# A minibinder against a PIN toxin

The starting design is a 68-residue, three-helix minibinder that rests its first two helices and their connecting loop against Toxin PIN from Coriobacteriia.

Target sequence, possibly one domain of the protein: MIVLDSSAACDIARQTEEGLAFCSLMLADEQVISCDLLRAEAVSVFRKLCRRGVMNREEAQECFVDSVAYVDKYYSIQELQDEVLSESIRLDHSSYDMFYFVLARRFGATLFTLDRKLIRLCEEQGVQCVAILENGEF

Starting design: MSLLKVARAVELAIKNLNPNLPTYAQMMQHAIANLRALVRQSRDPEERREIEEILAWAEREFERWQRQ

Here is the predicted structure of the unmutated complex.
């Protein structure tokens, strides 16, 4: 079982090197899940890319549809929000990342992400994570 | 998209894959199968040779892990 966050799902849809790397590890029979928050974050990603001239409107719409289509099942913000609030306070971590973290921990799933803060959280808390790290240091 | 670009993405995935994951063996087998398919599809001898080098490296990484 795999949890995609928005960074992973959007890169998969864009066919970036990191997105192709994630695809190469997805087993054909493995369930892919995420939170409904992913839909809103993907809207933001593709709107920004379109405004910046990286892609036209039709390309952004196609990538958006593809990014949300990779997920087999969505869990609602409402069913995660109480645990997310509690854990984001306890761990002093961004609440948006926490939706994907909590979902992965709840199901014993492997979280796919490019987000360095979320990767670090998974390492610290013992949540299974596939991370694709860019060569650049920050 | 070139077959070598796809093979380098598979290489990137393997380099980042945590060997302690419960699914490591299955993910590695799938990645290696993808590389073997890319070798079979390649029409350019130089491209095929580069993909074969990635495949050989991946097979050695998996063999090393299996001996632990």
């Amino acid at each position: 079982m795999i949890v995609l966050d928005s960074s992973a799902a959007c890169d998969i849809a864009r066919q970036t090197e990191e997105g192709l790397a994630f695809c190469s590890l997805m087993l054909a029979d493995e369930q892919v899940i995420s939170c409904d928050l992913l839909r809103a974050e993907a809207v933001s990603v593709f709107r920004k890319l379109c405004r910046r001239g990286v892609m036209n409107r039709e390309e952004a719409q196609e990538c958006f549809v593809d990014s949300v289509a990779y997920v087999d099942k969505y869990y609602s913000i409402q069913e995660l929000q109480d645990e997310v609030l509690s854990e984001s306070i306890r761990l002093d971590h961004s609440s948006y990342d926490m939706f994907y973290f909590v979902l992965a921990r709840r199901f014993g799933a492997t979280l796919f992400t490019l987000d360095r803060k979320l990767i670090r959280l998974c390492e610290e808390q013992g949540v299974q994570c596939v991370a694709i790290l860019e060569n650049g240091e920050f | 998209m070139s077959l070598l670009k796809v093979a380098r993405a598979v290489e990137l995935a393997i380099k980042n894959l945590n060997p302690n994951l419960p699914t490591y063996a299955q993910m590695m087998q799938h990645a290696i199968a993808n590389l073997r398919a890319l070798v079979r599809q390649s029409r350019d001898p130089e491209e095929r040779r580069e993909i074969e080098e990635i495949l050989a490296w991946a097979e050695r990484e998996f063999e090393r892990w299996q001996r632990q």

The binder's first helix lies along the target helix carrying L20, A21, S24 and L25, and reaches target strand residue I132. The connecting loop meets target Q128, while the second helix covers target L27, F112 and V130. All structures and changes in binding here come from a computational model that evaluates predicted interfaces, with nothing measured. Each design is built from and compared with the incumbent, the best design so far.

## The two contact helices and their loop

Q: What comes of swapping L to R at binder position 12, P to T at 22, Q to D at 26 and H to W at 30?

A: The design ranks far lower and cannot be placed reliably on the target. In the incumbent, binder L12 lies against target E17 and I132, and binder H30 hydrogen-bonds to the backbone of target M26. Added charge or bulk could disturb these contacts, but no swap can be singled out.

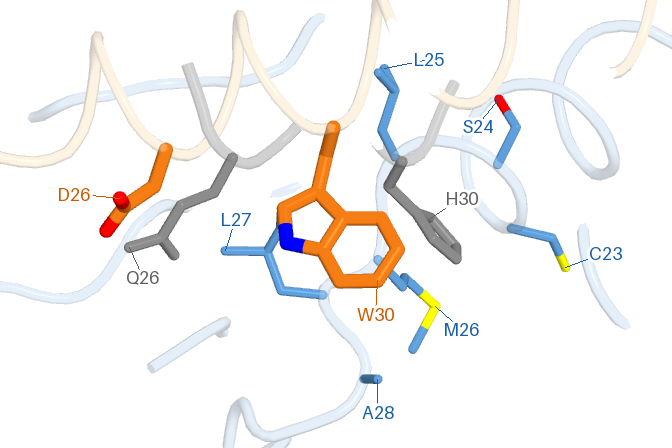
H to W at 30 and Q to D at 26 near target L25, M26 and L27, with old side chains gray, new ones orange and target residues blue. Each close-up shows one of several predicted models, with close polar atoms joined by dashes; the description keeps to bonds found in a majority of the models.

Q: How about N to R at position 16 with R to E at 60?

A: Predicted binding is far weaker, with no dependable pose. Binder N16 rests on target I132, whereas R60 in the third helix has no lasting contact, making position 16 the likelier cause.

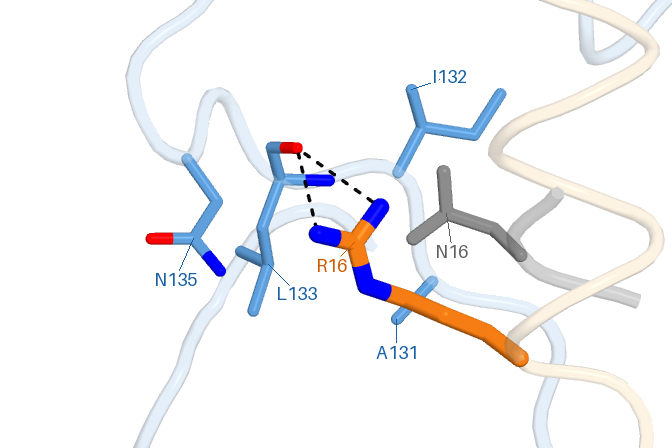
N to R at 16 beside target A131, I132 and L133.

Q: What does P to E at loop position 22 do?

A: It ranks higher and becomes the incumbent. Binder E22 keeps proline's contact with target Q128 and adds a hydrogen bond to it through its own backbone. Proline lacks a backbone NH and restricts loop shape, so removing it may matter more than adding charge.

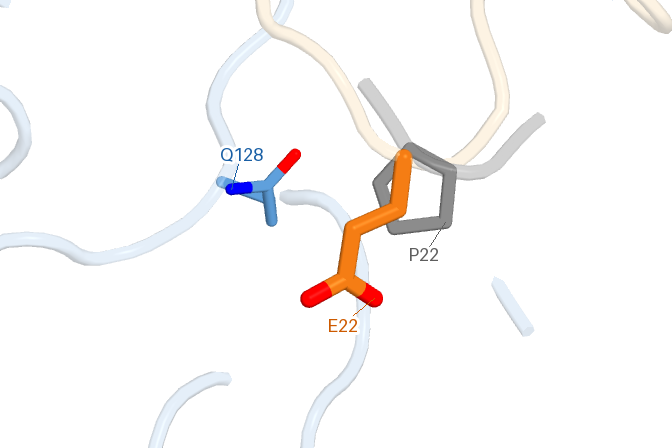
P to E at 22 beside target Q128.

Q: What follows from A to V at position 9 and L to H at 12?

A: The pair ranks far lower, and its placement is uncertain. Binder A9 sits against target L20, where branched valine may not fit, and histidine may cover target I132 less well than leucine. Either could be responsible.

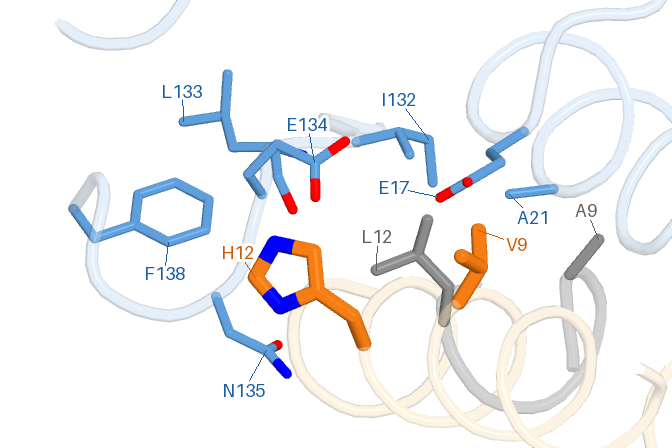
L to H at 12 and A to V at 9 near target E17, A21 and I132.

Q: And L to D at position 12, K to Y at 15, N to Q at 16 and E to Q at 22?

A: This design is predicted to bind far more weakly and has no reliable pose. In the incumbent, binder L12 and N16 both touch target I132, and N16 now also hydrogen-bonds to the backbone of target L133. A charge and a longer amide could upset that arrangement, though the other swaps may contribute.

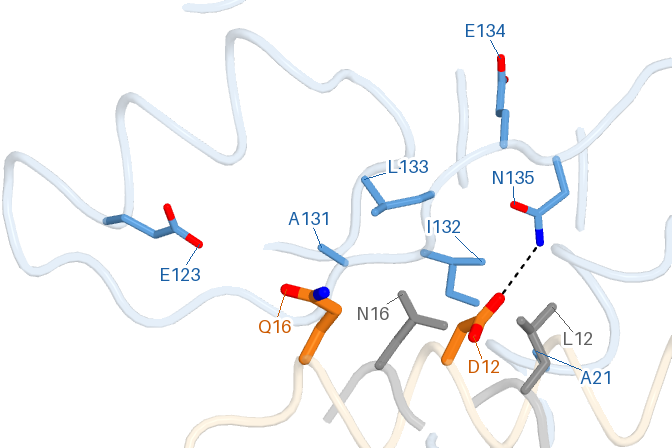
N to Q at 16 and L to D at 12 near target A21, I132 and L133.

Q: How does N to Y at position 34, in the second helix, fare?

A: It ranks about level, so the incumbent stays. Asparagine's hydrogen bond to the backbone of target S24 gives way to tyrosine packing against the same residue, apparently an even trade.

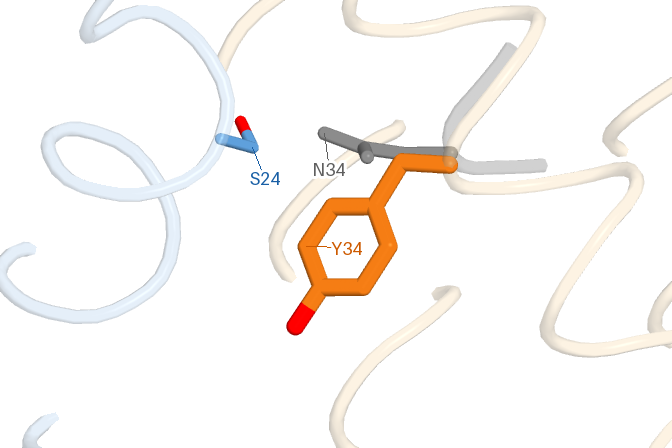
N to Y at 34 beside target S24.

Q: What about A to L at position 9, K to R at 15, L to A at 17 and E to R at 22?

A: The ranking falls far lower, and no trustworthy pose emerges. Leucine may crowd the spot where binder A9 meets target L20, while alanine removes most of the side chain with which binder L17 covers target L25. The individual effects remain unresolved.

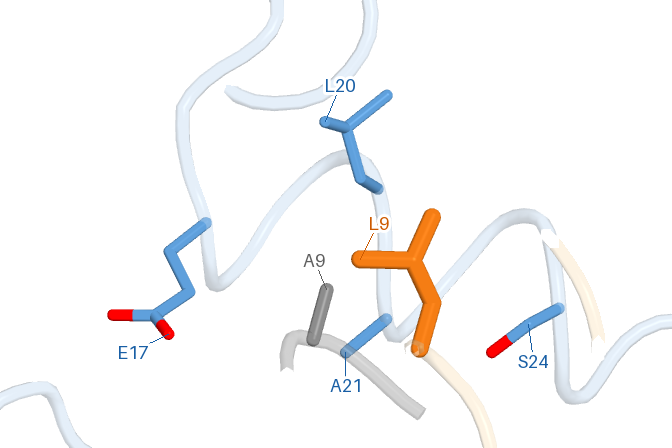
A to L at 9 among target E17, L20, A21 and S24.

Q: What happens with N to I at position 16 alone?

A: Far weaker binding is predicted, without a clear placement. Isoleucine might seem a natural partner for target I132, but its side chain cannot hydrogen-bond to the backbone of target L133. This suggests that the site needs asparagine's polar group as well as its shape.

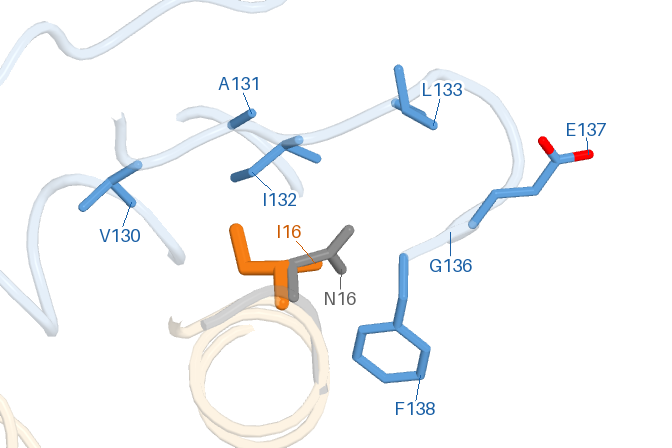
N to I at 16 beside target A131, I132 and L133.

## The binder's N-terminus and the target's hydrophobic patch

Q: Where do M to Q at position 1 and M to S at 27 leave the design?

A: It ranks far lower, with its pose in doubt. Binder M1 touches target L20, and binder M27 reaches target F112 and V130. Small, polar serine would probably leave that hydrophobic patch uncovered, although it is not tested alone.

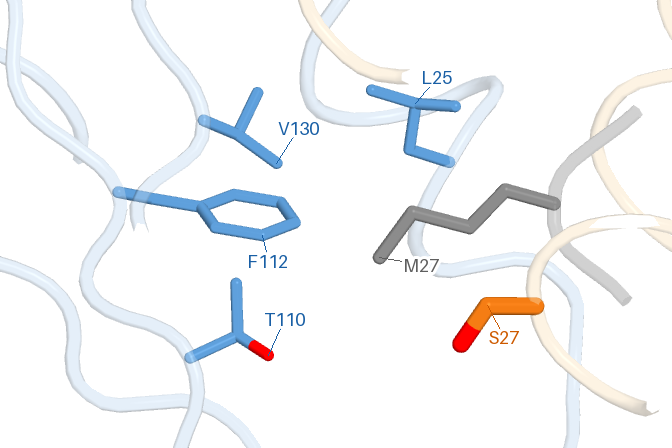
M to S at 27 near target L25, F112 and V130.

Q: What results from M to P at position 1 and Q to P at 26?

A: The design is predicted to bind more tightly, and both swaps carry forward. Contacts do not explain it: binder position 1 still rests on target L20, and position 26 still grazes target L27. Proline may steady the start of the second helix, but either swap could account for the gain.

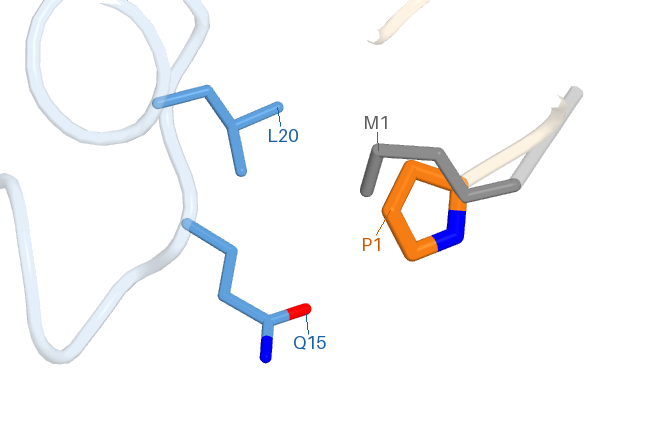
M to P at 1 near target Q15 and L20.

Q: How do N to D at position 16 and H to Y at 30 compare with the incumbent?

A: They rank far lower and yield no dependable pose. Both original side chains hydrogen-bond to target backbone, at L133 and M26 respectively. Aspartate lacks asparagine's donor group and tyrosine is bulkier than histidine, so both are plausible causes.

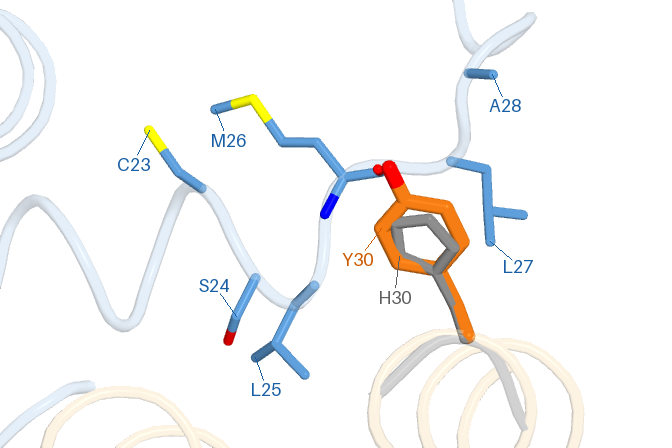
H to Y at 30, laid onto the earlier design's pose, near target L25, M26 and L27.

Q: What is the effect of L to N at loop position 17?

A: This single swap ranks far lower, leaving the placement uncertain. Binder L17 lies against target L25, a hydrophobic pairing that a polar amide probably cannot replace.

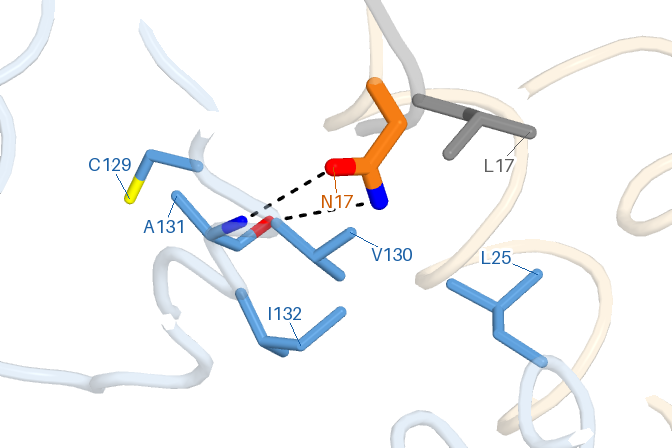
L to N at 17 near target L25, V130 and I132.

Q: And P to I at position 26?

A: Binding is predicted to be weaker, so proline stays. Isoleucine makes fuller contact with target L27, so lost packing is no explanation. Proline's value may lie in shaping the backbone.

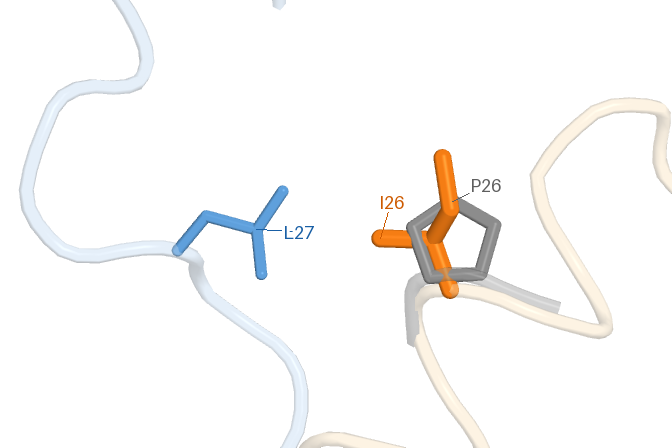
P to I at 26 beside target L27.

## The edges of the interface

Q: What comes of L to P at position 3, K to E at 5, R to K at 8 and H to Q at 30?

A: The design ranks higher and takes over as incumbent. Binder position 3 stays off the target, position 5 loses light contacts with target Q15 and L20, and position 8 still brushes target E17. Binder Q30 gives up histidine's hydrogen bond and only skims target S24, M26, L27 and A28. Elsewhere, binder A9, P26 and M27 gain packing against target E17, L27 and L25 respectively. The binder may settle more snugly, though no one swap can take the credit.

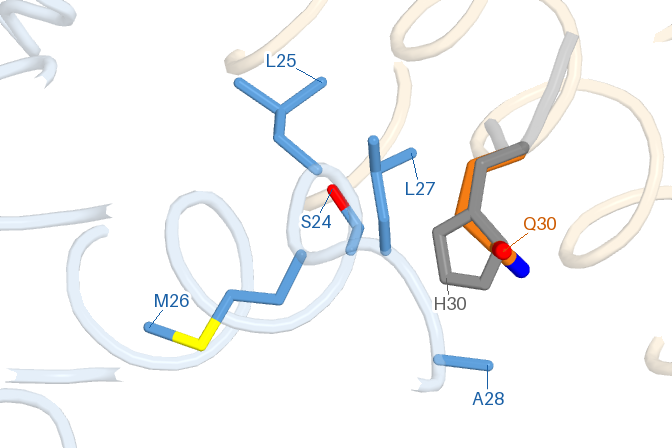
H to Q at 30 near target S24, M26, L27 and A28.

Q: How about T to A at position 23 with E to K at 50?

A: Tighter binding is predicted, and both swaps are kept. Binder loop position 23 loses a faint contact with target T110, while position 50 in the third helix has no lasting contact before or after. The contacts leave this gain unexplained.

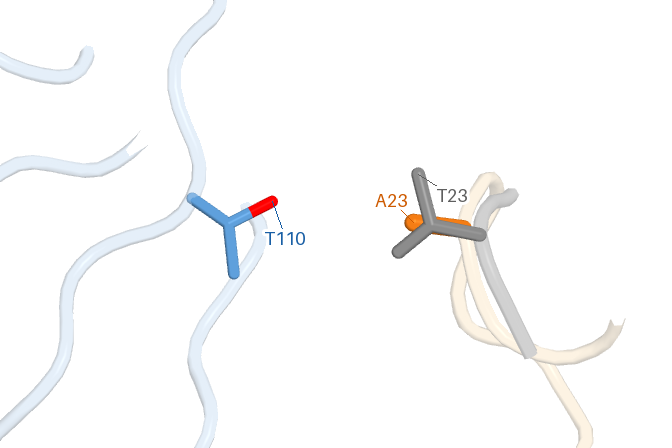
T to A at 23 near target T110.

Q: What does P to D at position 1 do?

A: It ranks lower, and the incumbent stands. Proline rests on target L20, whereas aspartate only grazes target Q15 and L20, and binder N16 also loses contact with target A131. A charged group seems poorly suited to covering leucine.

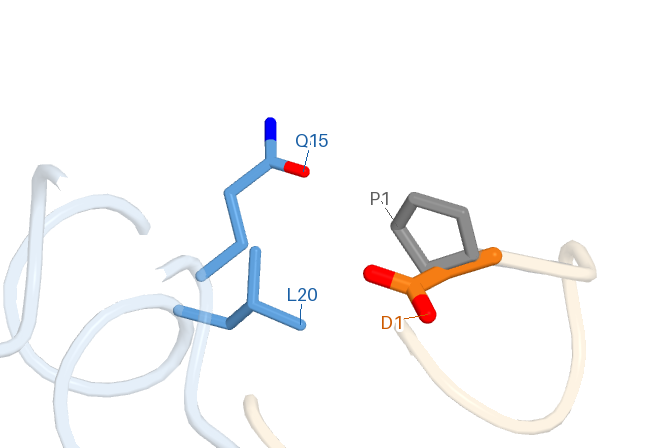
P to D at 1 near target Q15 and L20.

## The whole interface

The best design ranks far higher than the start and carries the new residues P1, P3, E5, K8, E22, A23, P26, Q30 and K50. Its interface is confidently predicted, with binder Q30 now lying against target M26 and L27.

Final design: PSPLEVAKAVELAIKNLNPNLEAYAPMMQQAIANLRALVRQSRDPEERRKIEEILAWAEREFERWQRQ

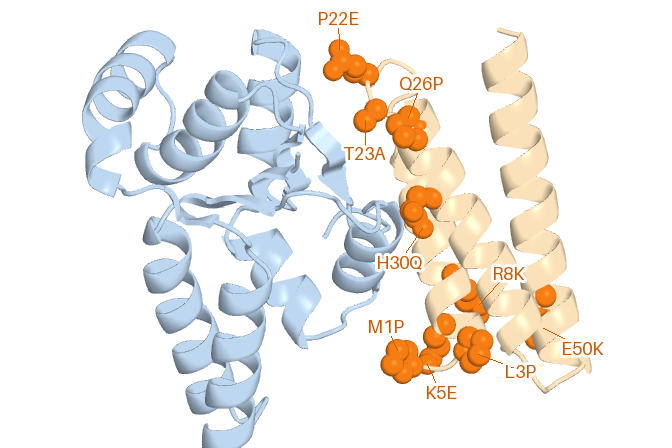
The final complex, with the target pale blue, the binder pale orange and side chains that differ from the start as orange spheres.

The predictions favor a hydrophobic center flanked by hydrogen bonds involving backbone. Single swaps give the clearest support to binder L17 against target L25 and V130, binder N16 bonding to target L133, and binder E22 offering its backbone to target Q128. Proline is preferred over aspartate at position 1 and over isoleucine at 26, while position 34 accepts asparagine or tyrosine.

Less directly, combined swaps favor keeping the binder's small A9 and nonpolar L12 and M27, with glutamine at 30. The predictions argue against replacing N16 or making position 17 polar and, more tentatively, against bulk at 9, polar side chains at 12 or 27, and large aromatics at 30.